The target is the molybdopterin synthase sulfur carrier subunit from Steinernema: MAAERIEVTVLLFGKAKELAGSDQATVTLDSVISYSDLKKTIFESIEGLAPIKSSCMLAVEQNYLTHDDLEIHLRPTSELAVIPPLSGG

The starting design is an 88-residue minibinder: DNLNYVTPEIVVRLLEAVEDPVVQEIRRRVLRSSRAMGVLRTVLMSKLEEYRDRGMSSAEVREALIRFIFNNRGEILELVREAEAREQ

Modelled complex:
Amino acid sequence: MAAERIEVTVLLFGKAKELAGSDQATVTLDSVISYSDLKKTIFESIEGLAPIKSSCMLAVEQNYLTHDDLEIHLRPTSELAVIPPLSGG
Amino acid sequence: DNLNYVTPEIVVRLLEAVEDPVVQEIRRRVLRSSRAMGVLRTVLMSKLEEYRDRGMSSAEVREALIRFIFNNRGEILELVREAEAREQ
């Protein structure tokens, strides 16, 4: 009874966009997934992003995600965002 | 004094506290674009968690977020503008 595999759009901002060479990417994900697995999958799937994984923030539908999010429910229409840190931190 | 989450209302109050033209432009953009608001909320939530992890009180966190907005207003505006542009 594994979660369905879906394709989801990931919006890339700032440094993430620069390193990936695109302002978005499509990533295949389990439709029910933890923050840890989501972040791992996104940063492994998009070439160029690995070096900034630990410093980037993730959001789904404009809501911030944290390590405490153990069960995130996604749909093919969900919008994910990778937001790099600002220079001040 | 229970600042555990950055709501859109909290974002607006923080931005209004800064008398600066760039910060007020950020405010105008986040009020008209839900994606821009969402991106700024994400940034501020990350800083809120960082400050709370240091043991800061809610009042100290609020002041630190205001300083963070002011000190980083150029980058915040660029990020907000980018998010708004993609909404179209």
């Amino acid at each position: 009874m594994a979660a369905e595999r879906i394709e989801v759009t990931v919006l890339l901002f700032g440094k993430a966009k620069e390193l990936a060479g695109s302002d978005q990417a499509t990533v295949t994900l389990d439709s029910v997934i933890s923050y840890s697995d989501l972040k791992k999958t996104i940063f492994e799937s998009i070439e160029g992003l690995a070096p900034i994984k630990s410093s980037c923030m993730l959001a789904v539908e404009q809501n911030y995600l944290t390590h405490d999010d153990l069960e995130i429910h996604l749909r093919p229409t969900s919008e994910l965002a990778v937001i790099p840190p600002l220079s001040g931190g | 004094d229970n600042l555990n989450y950055v709501t859109p209302e909290i974002v607006v109050r923080l931005l209004e506290a800064v008398e600066d033209p760039v910060v007020q432009e950020i405010r105008r953009r986040v009020l008209r674009s839900s994606r821009a608001m969402g991106v700024l909320r994400t940034v501020l939530m990350s800083k809120l968690e960082e400050y709370r992890d240091r043991g800061m009180s809610s009042a100290e966190v609020r002041e630190a977020l205001i300083r963070f907005i002011f000190n980083n207003r150029g980058e915040i505006l660029e990020l907000v503008r980018e998010a708004e542009a993609r909404e179209q």

The binder's third and fourth helices cover a largely hydrophobic site made of target Leu11, Phe13, Met57, Tyr64, Ile83 and Leu86, with charged Lys17, Asp23 and Glu79 alongside. All structures and binding changes here are computed, and none is confirmed by measurement. Each step makes replacements in the binder and is compared with the baseline, the best design so far.

## Step 1

Is there any binding benefit from glycine 38 to alanine, threonine 42 to valine and glutamate 49 to valine? Gly38 grazes target Gln62, Thr42 packs against target Met57, Tyr64 and Ile83, and Glu49 hydrogen-bonds to that tyrosine.

Prediction: No benefit, no harm, so the baseline stays. Ala38 rests on Gln62, Val42 keeps threonine's partners, and Val49 loses hold of Tyr64. Gains and losses may cancel.

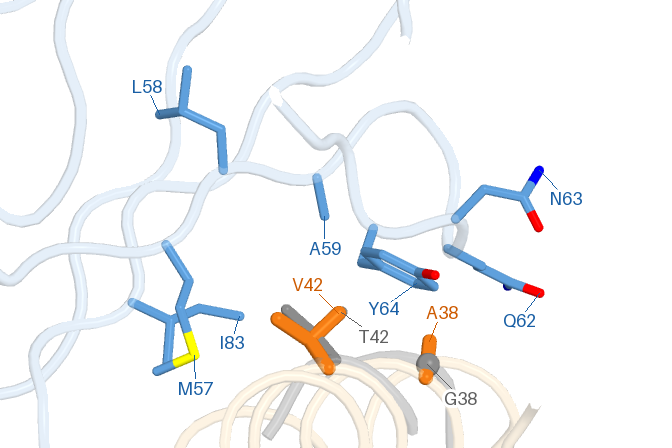
Threonine 42 to valine and glycine 38 to alanine, with old side chains gray, new ones orange, and target residues including Met57, Gln62 and Tyr64 blue. Dashes in these pictures mark polar contacts in a single prediction; the text counts only contacts that most of the models share.

## Step 2

Is this binder improved by arginine 54 to glutamine, isoleucine 66 to lysine and phenylalanine 70 to histidine? None has a lasting target contact.

Prediction: It appears not; essentially nothing changes, including the baseline. The new side chains also stay off the target, which probably explains the indifference.

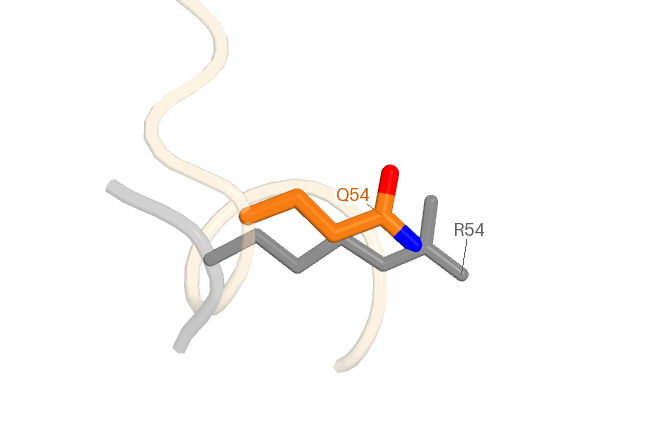
Arginine 54 to glutamine, with no target residue near enough to draw.

## Step 3

Suppose someone swaps in valine 43 to tyrosine, glutamate 49 to arginine and phenylalanine 68 to serine. Would that be an upgrade? Val43 and Phe68 both touch target Leu86, while Glu49 bonds to target Tyr64.

Prediction: No, a downgrade, and it is dropped. No reliable bound arrangement emerges. Enlarging one neighbor of Leu86 and shrinking another may spoil its hydrophobic seat.

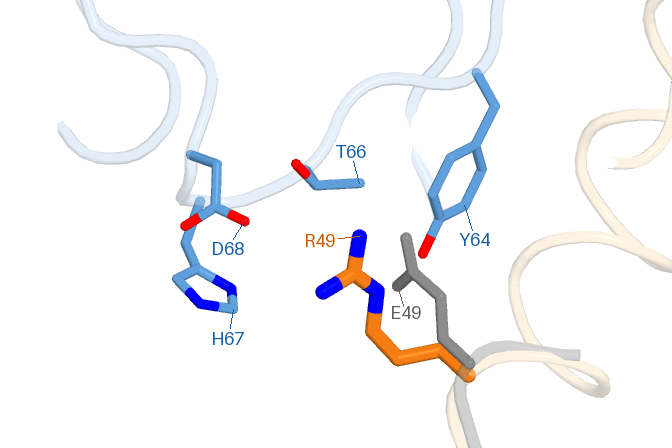
Glutamate 49 to arginine, beside target Tyr64, Thr66, His67 and Asp68.

## Step 4

How would binding shift with valine 43 to glutamate and leucine 79 to histidine? Val43 meets target Leu86, and binder Leu79 lies against target Phe13 and Ile83.

Prediction: It would likely weaken sharply, so the baseline holds. The binder cannot be placed with confidence. Burying polar groups against nonpolar partners plausibly costs water interactions without repaying them.

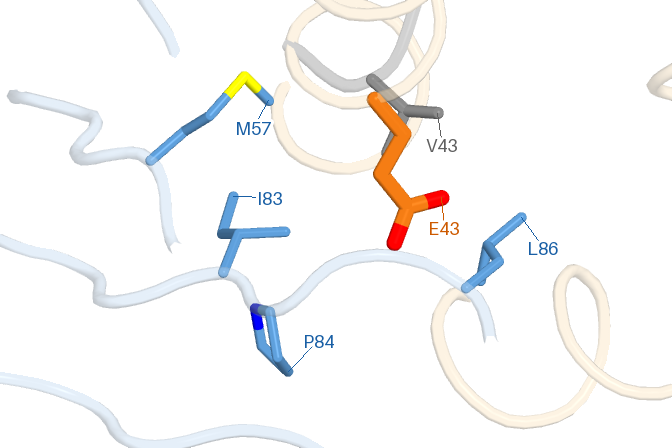
Valine 43 to glutamate, near target Met57, Ile83, Pro84 and Leu86.

## Step 5

How do arginine 35 to serine and serine 46 to aspartate look for binding? Arg35 lies on target Leu11 and forms a salt bridge with target Glu79. Ser46 touches target Met57 and Tyr64.

Prediction: Poor; binding deteriorates, and neither is kept. The pose is uncertain, but serine is too short to replace arginine's contacts, and aspartate may put charge on a nonpolar surface.

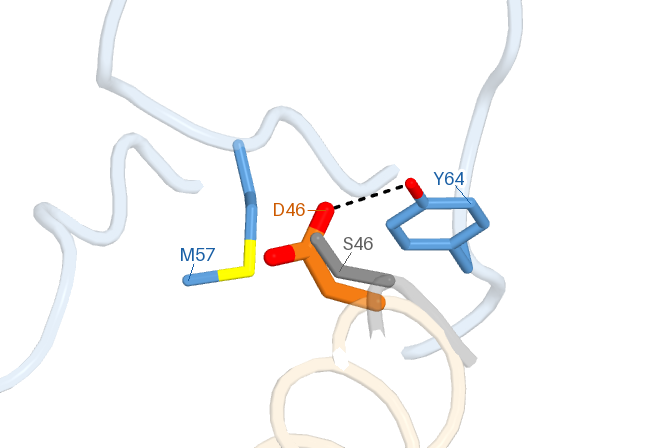
Serine 46 to aspartate, beside target Met57 and Tyr64.

## Step 6

Does any benefit come from arginine 35 to glutamine, valine 39 to arginine and arginine 41 to lysine? Arg35 pairs with target Glu79, Val39 packs on target Phe13 and Ile83, and Arg41 skims target Gln62 and Asn63.

Prediction: None. The set is a major liability and is discarded. No dependable complex forms in the model. Glutamine cannot make the salt bridge, and Arg39 probably forces bulk and charge into the hydrophobic center.

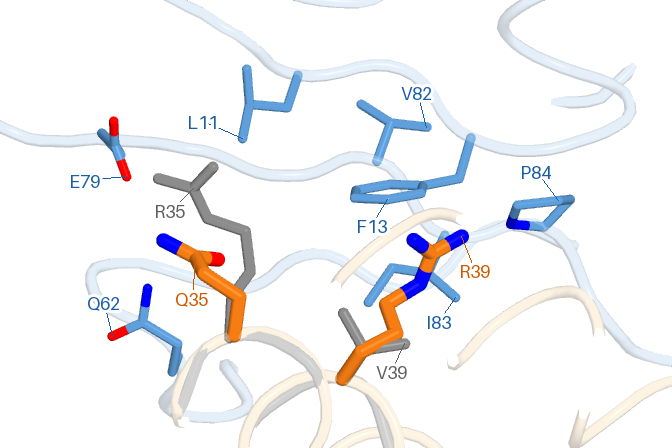
Arginine 35 to glutamine and valine 39 to arginine, laid onto the earlier pose near target Leu11, Phe13, Glu79 and Ile83.

## Step 7

Is the binder improved by just threonine 42 to valine and glutamate 49 to valine? Thr42 sits among target Met57, Tyr64 and Ile83, and Glu49 hydrogen-bonds to Tyr64.

Prediction: It appears so, and this becomes the baseline. Val42 adds target Ala59 and Gln62 to its partners, while Val49 only brushes Tyr64. Trading threonine's hydroxyl for a methyl likely suits this greasy patch, though the two replacements share the credit. Step 1 differs only by Ala38, which therefore seems to cancel the gain.

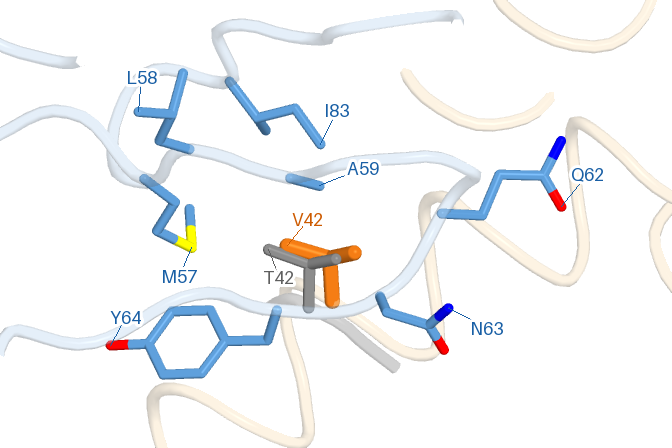
Threonine 42 to valine, among target Met57, Ala59, Gln62, Tyr64 and Ile83.

## Step 8

Would swapping in methionine 45 to valine, glutamate 82 to lysine and arginine 86 to lysine be an upgrade? Met45 touches target Tyr64. Glu82 covers target Phe13, hydrogen-bonds to the Gly14 backbone and pairs with Lys17. Arg86, also near Lys17, touches Phe13 and bonds to the backbones of target Leu12 and Asp23.

Prediction: No, a steep downgrade, and it is set aside. The pose becomes unreliable. Lys82 would turn attraction to Lys17 into repulsion, while Lys86 keeps another positive charge nearby.

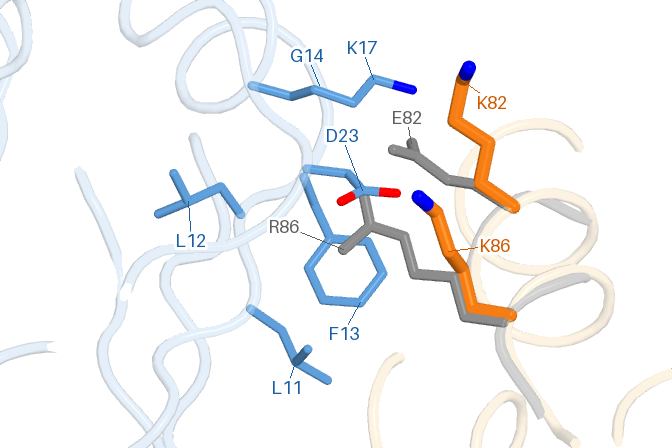
Arginine 86 to lysine and glutamate 82 to lysine, laid onto the earlier pose near target Phe13, Lys17 and Asp23.

## Step 9

How would binding shift if the binder took on phenylalanine 68 to methionine and glutamate 82 to phenylalanine? Phe68 rests on target Leu86, and Glu82 engages target Phe13, Gly14 and Lys17.

Prediction: It would likely weaken greatly, leaving the baseline in place. No trustworthy pose appears. A phenyl ring supplies neither glutamate's salt bridge nor its hydrogen bond, though Met68 may also contribute.

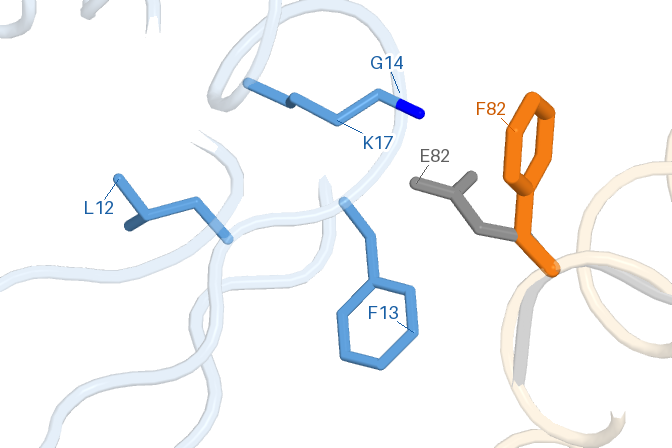
Glutamate 82 to phenylalanine, laid onto the earlier pose by target Phe13, Gly14 and Lys17.

## Step 10

How do serine 34 to glutamate, methionine 45 to glutamine and arginine 86 to methionine look? Ser34 grazes target Gln62, and Met45 lies on target Tyr64. Arg86 bonds to the target backbone at Leu12 and Asp23, close to positively charged Lys17.

Prediction: Promising: binding improves greatly, making this the baseline. Glu34 and Gln45 keep their predecessors' contacts. Met86 gives up the hydrogen bonds and packs against target Leu11, Phe13 and Asp23. Nonpolar packing and relief of repulsion from Lys17 are likely reasons, although no variant isolates Met86.

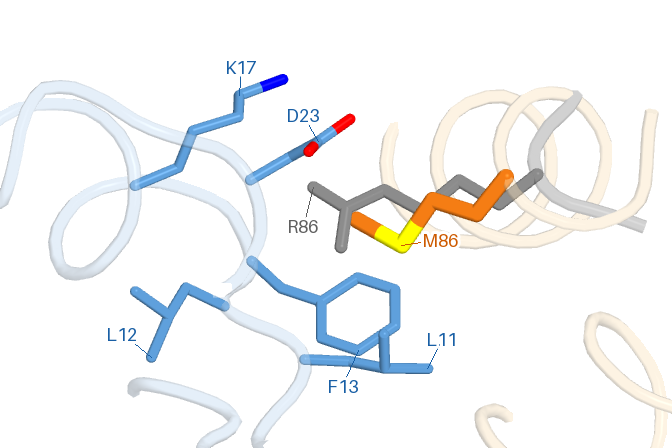
Arginine 86 to methionine, near target Leu11, Phe13, Lys17 and Asp23.

## Step 11

Is there any benefit from glutamine 45 to tyrosine, glutamate 75 to serine and glutamate 82 to tryptophan? Gln45 touches target Tyr64, Glu75 lies along target Leu86 and hydrogen-bonds to Ser87, and Glu82 pairs with target Lys17.

Prediction: None. They are a serious liability and are not retained. The binder's placement is unresolved. Removing both glutamates probably releases polar anchors at separate edges of the site.

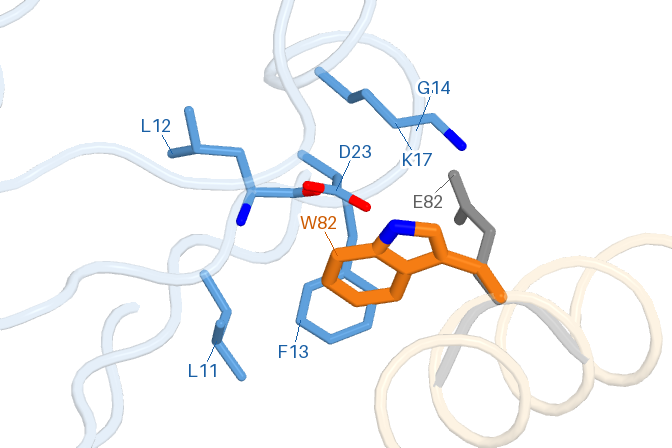
Glutamate 82 to tryptophan, laid onto the earlier pose near target Phe13, Gly14 and Lys17.

## Step 12

Is this binder improved by glycine 38 to alanine and arginine 41 to tyrosine? Gly38 skims target Gln62, whose backbone now takes a hydrogen bond from Arg41.

Prediction: It appears not; binding worsens markedly, and the baseline stands. Both new residues pack on Gln62, but the hydrogen bond disappears and binder Val42 loses touch with Gln62. The new side chains may crowd this loop.

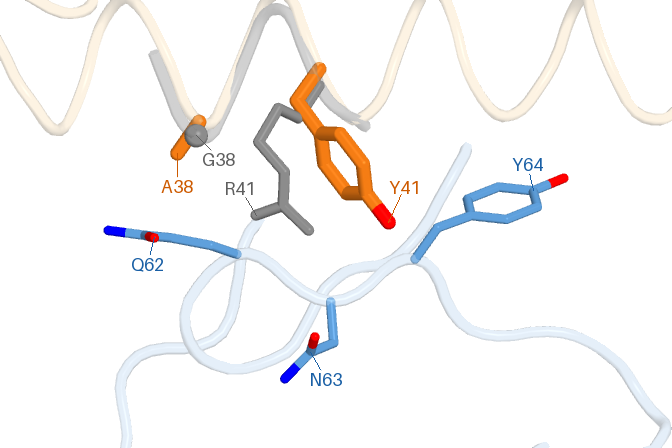
Arginine 41 to tyrosine and glycine 38 to alanine, beside target Gln62, Asn63 and Tyr64.

## Step 13

Suppose glutamate 34 to histidine and valine 42 to tryptophan are swapped in. Is that an upgrade? Glu34 brushes target Gln62, and Val42 nestles among target Met57, Ala59, Gln62, Tyr64 and Ile83.

Prediction: No, a downgrade, so both are dropped. His34 makes no stable contact. Trp42 reaches target Glu61 and Ala81 but leaves Met57 and Gln62, and binder Ser46 loses Tyr64. The large ring seems to disturb the close fit.

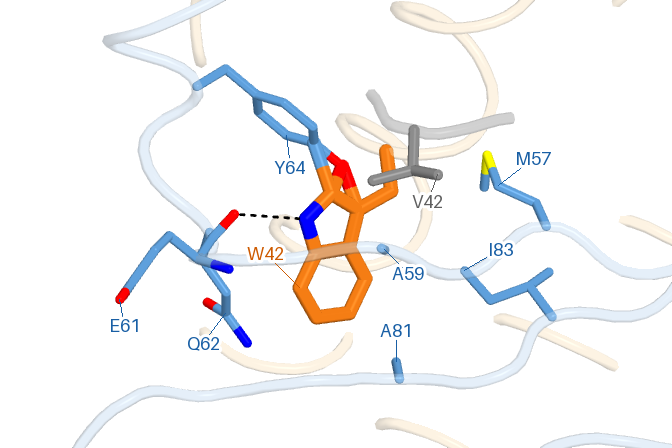
Valine 42 to tryptophan, among target Met57, Ala59, Glu61, Tyr64, Ala81 and Ile83.

## Step 14

How would binding respond to valine 39 to isoleucine, glutamine 45 to histidine and leucine 79 to glutamate? Val39 touches target Phe13, Gln45 meets target Tyr64, and binder Leu79 packs on Phe13 and Ile83.

Prediction: It would likely weaken severely, and the baseline is kept. No convincing pose is found. As in step 4, a polar residue at binder position 79 is a suspect, since it faces hydrophobic partners.

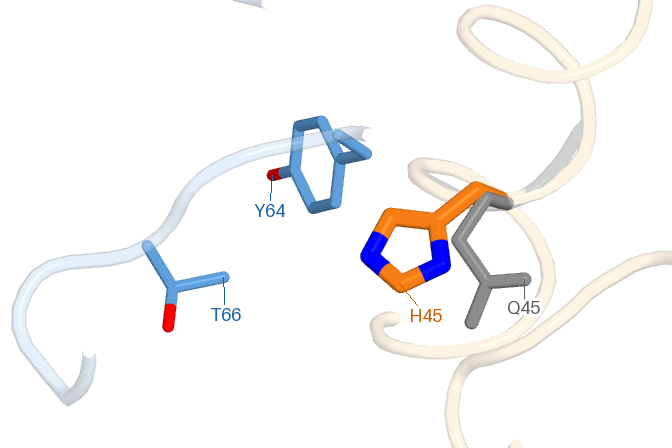
Glutamine 45 to histidine, laid onto the earlier pose near target Tyr64 and Thr66.

## Step 15

How do glutamate 34 to arginine, serine 46 to methionine and methionine 86 to asparagine look? Glu34 grazes target Gln62, Ser46 touches target Met57 and Tyr64, and Met86 covers target Leu11, Phe13 and Asp23.

Prediction: Poor; binding deteriorates badly, and none carries forward. Arg34 stays off the target, and Met46 keeps serine's partners. Asn86 hardly reaches methionine's partners, and binder Arg35 loses Leu11. Shedding positive charge at 86 may not suffice without nonpolar reach.

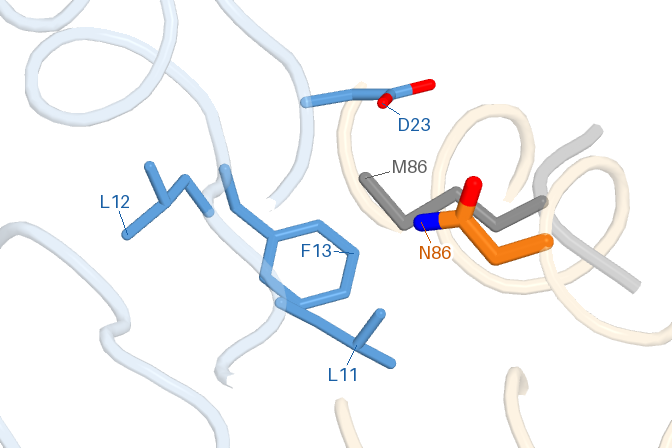
Methionine 86 to asparagine, near target Leu11, Leu12, Phe13 and Asp23.

## Step 16

Does binding benefit from arginine 35 to leucine, valine 49 to alanine and glutamate 82 to isoleucine? Arg35 pairs with target Glu79, Val49 skims target Tyr64, and Glu82 pairs with target Lys17.

Prediction: No. The set is a heavy liability and is rejected. The model settles on no firm pose. Neither leucine nor isoleucine can form a salt bridge, the likeliest problem.

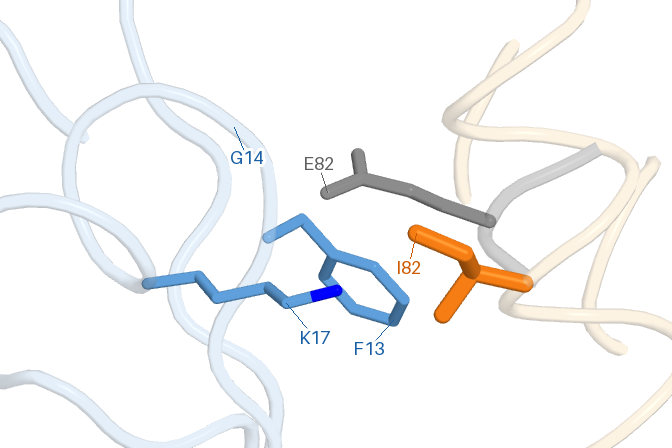
Glutamate 82 to isoleucine, beside target Phe13, Gly14 and Lys17.

## Step 17

Is the binder improved by glycine 38 to threonine and arginine 41 to tyrosine? Gly38 just reaches target Gln62, and Arg41 bonds to its backbone.

Prediction: It appears not; binding worsens greatly, so the baseline remains. Thr38 packs on Gln62, while Tyr41 only brushes Gln62 and Tyr64. Binder Glu75 gains a bond to the target's Gly88 backbone, but Val42 loses Ala59 and Gln62, and Ser46 loses Tyr64. Crowding may again displace the helix.

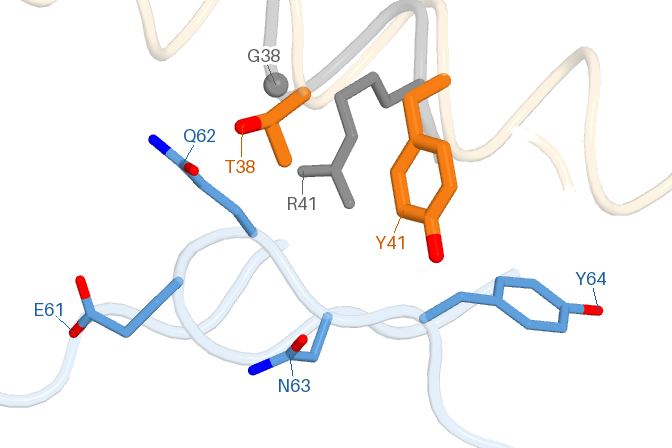
Arginine 41 to tyrosine and glycine 38 to threonine, near target Glu61, Gln62, Asn63 and Tyr64.

## Step 18

Would arginine 35 to phenylalanine and glutamate 82 to alanine be an upgrade? Arg35 engages target Leu11 and Glu79, and Glu82 engages target Phe13, Gly14 and Lys17.

Prediction: No, a large downgrade, and it is not adopted. Phe35 spreads over target Leu11, Phe13, Gln62 and Ala81, while Ala82 retains only Phe13. Both salt bridges vanish, and binder Val42 and Ser46 lose some packing. The ring's new contacts apparently cannot compensate.

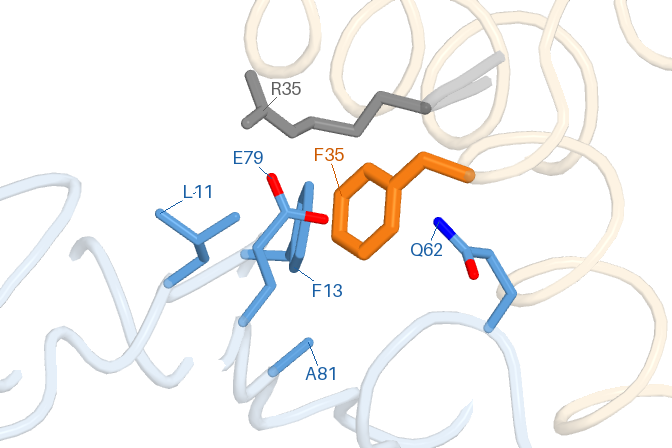
Arginine 35 to phenylalanine, near target Leu11, Phe13, Gln62, Glu79 and Ala81.

## What this target wants

The best design comes from step 10. It carries Glu34, Val42, Gln45, Val49 and Met86, has a confidently modelled interface, and is predicted to bind far better than the start: DNLNYVTPEIVVRLLEAVEDPVVQEIRRRVLRSERAMGVLRVVLQSKLVEYRDRGMSSAEVREALIRFIFNNRGEILELVREAEAMEQ

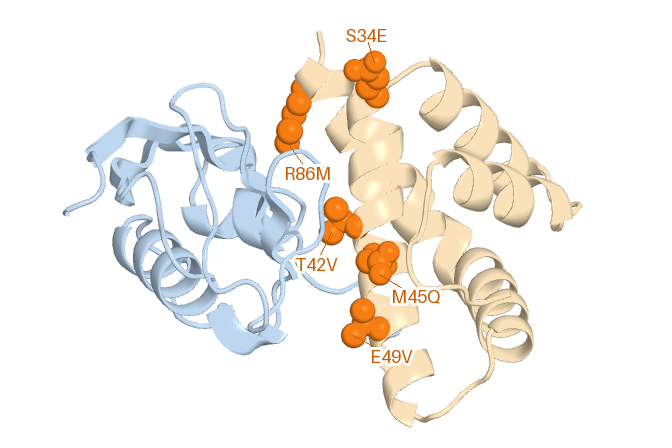
The final complex, with the target pale blue, the binder pale orange, and side chains that differ from the start as orange spheres.

The predictions favor a closely fitted hydrophobic center. Binder Val42 suits the patch around target Met57, Tyr64 and Ile83, with Gln45 and Ser46 alongside. Binder Val39, Leu79 and Ala83 cover target Phe13, while Val43, Phe68 and Ile76 surround target Leu86. At binder position 86, a long, uncharged, nonpolar side chain appears to suit target Leu11 and Phe13.

At the rim, the predictions favor keeping polar partners: binder Arg35 with target Glu79, Glu82 with target Lys17 and Gly14, Glu75 with target Ser87, and Arg41 with the target's Gln62 backbone. Every variant that replaces Arg35 or Glu82 fares worse.

They disfavor polar or charged residues at binder positions 39, 43 and 79, a bulky ring at 42, and enlarging Gly38, particularly alongside Tyr41. Because the replacements come in groups, these preferences for single positions remain inferences.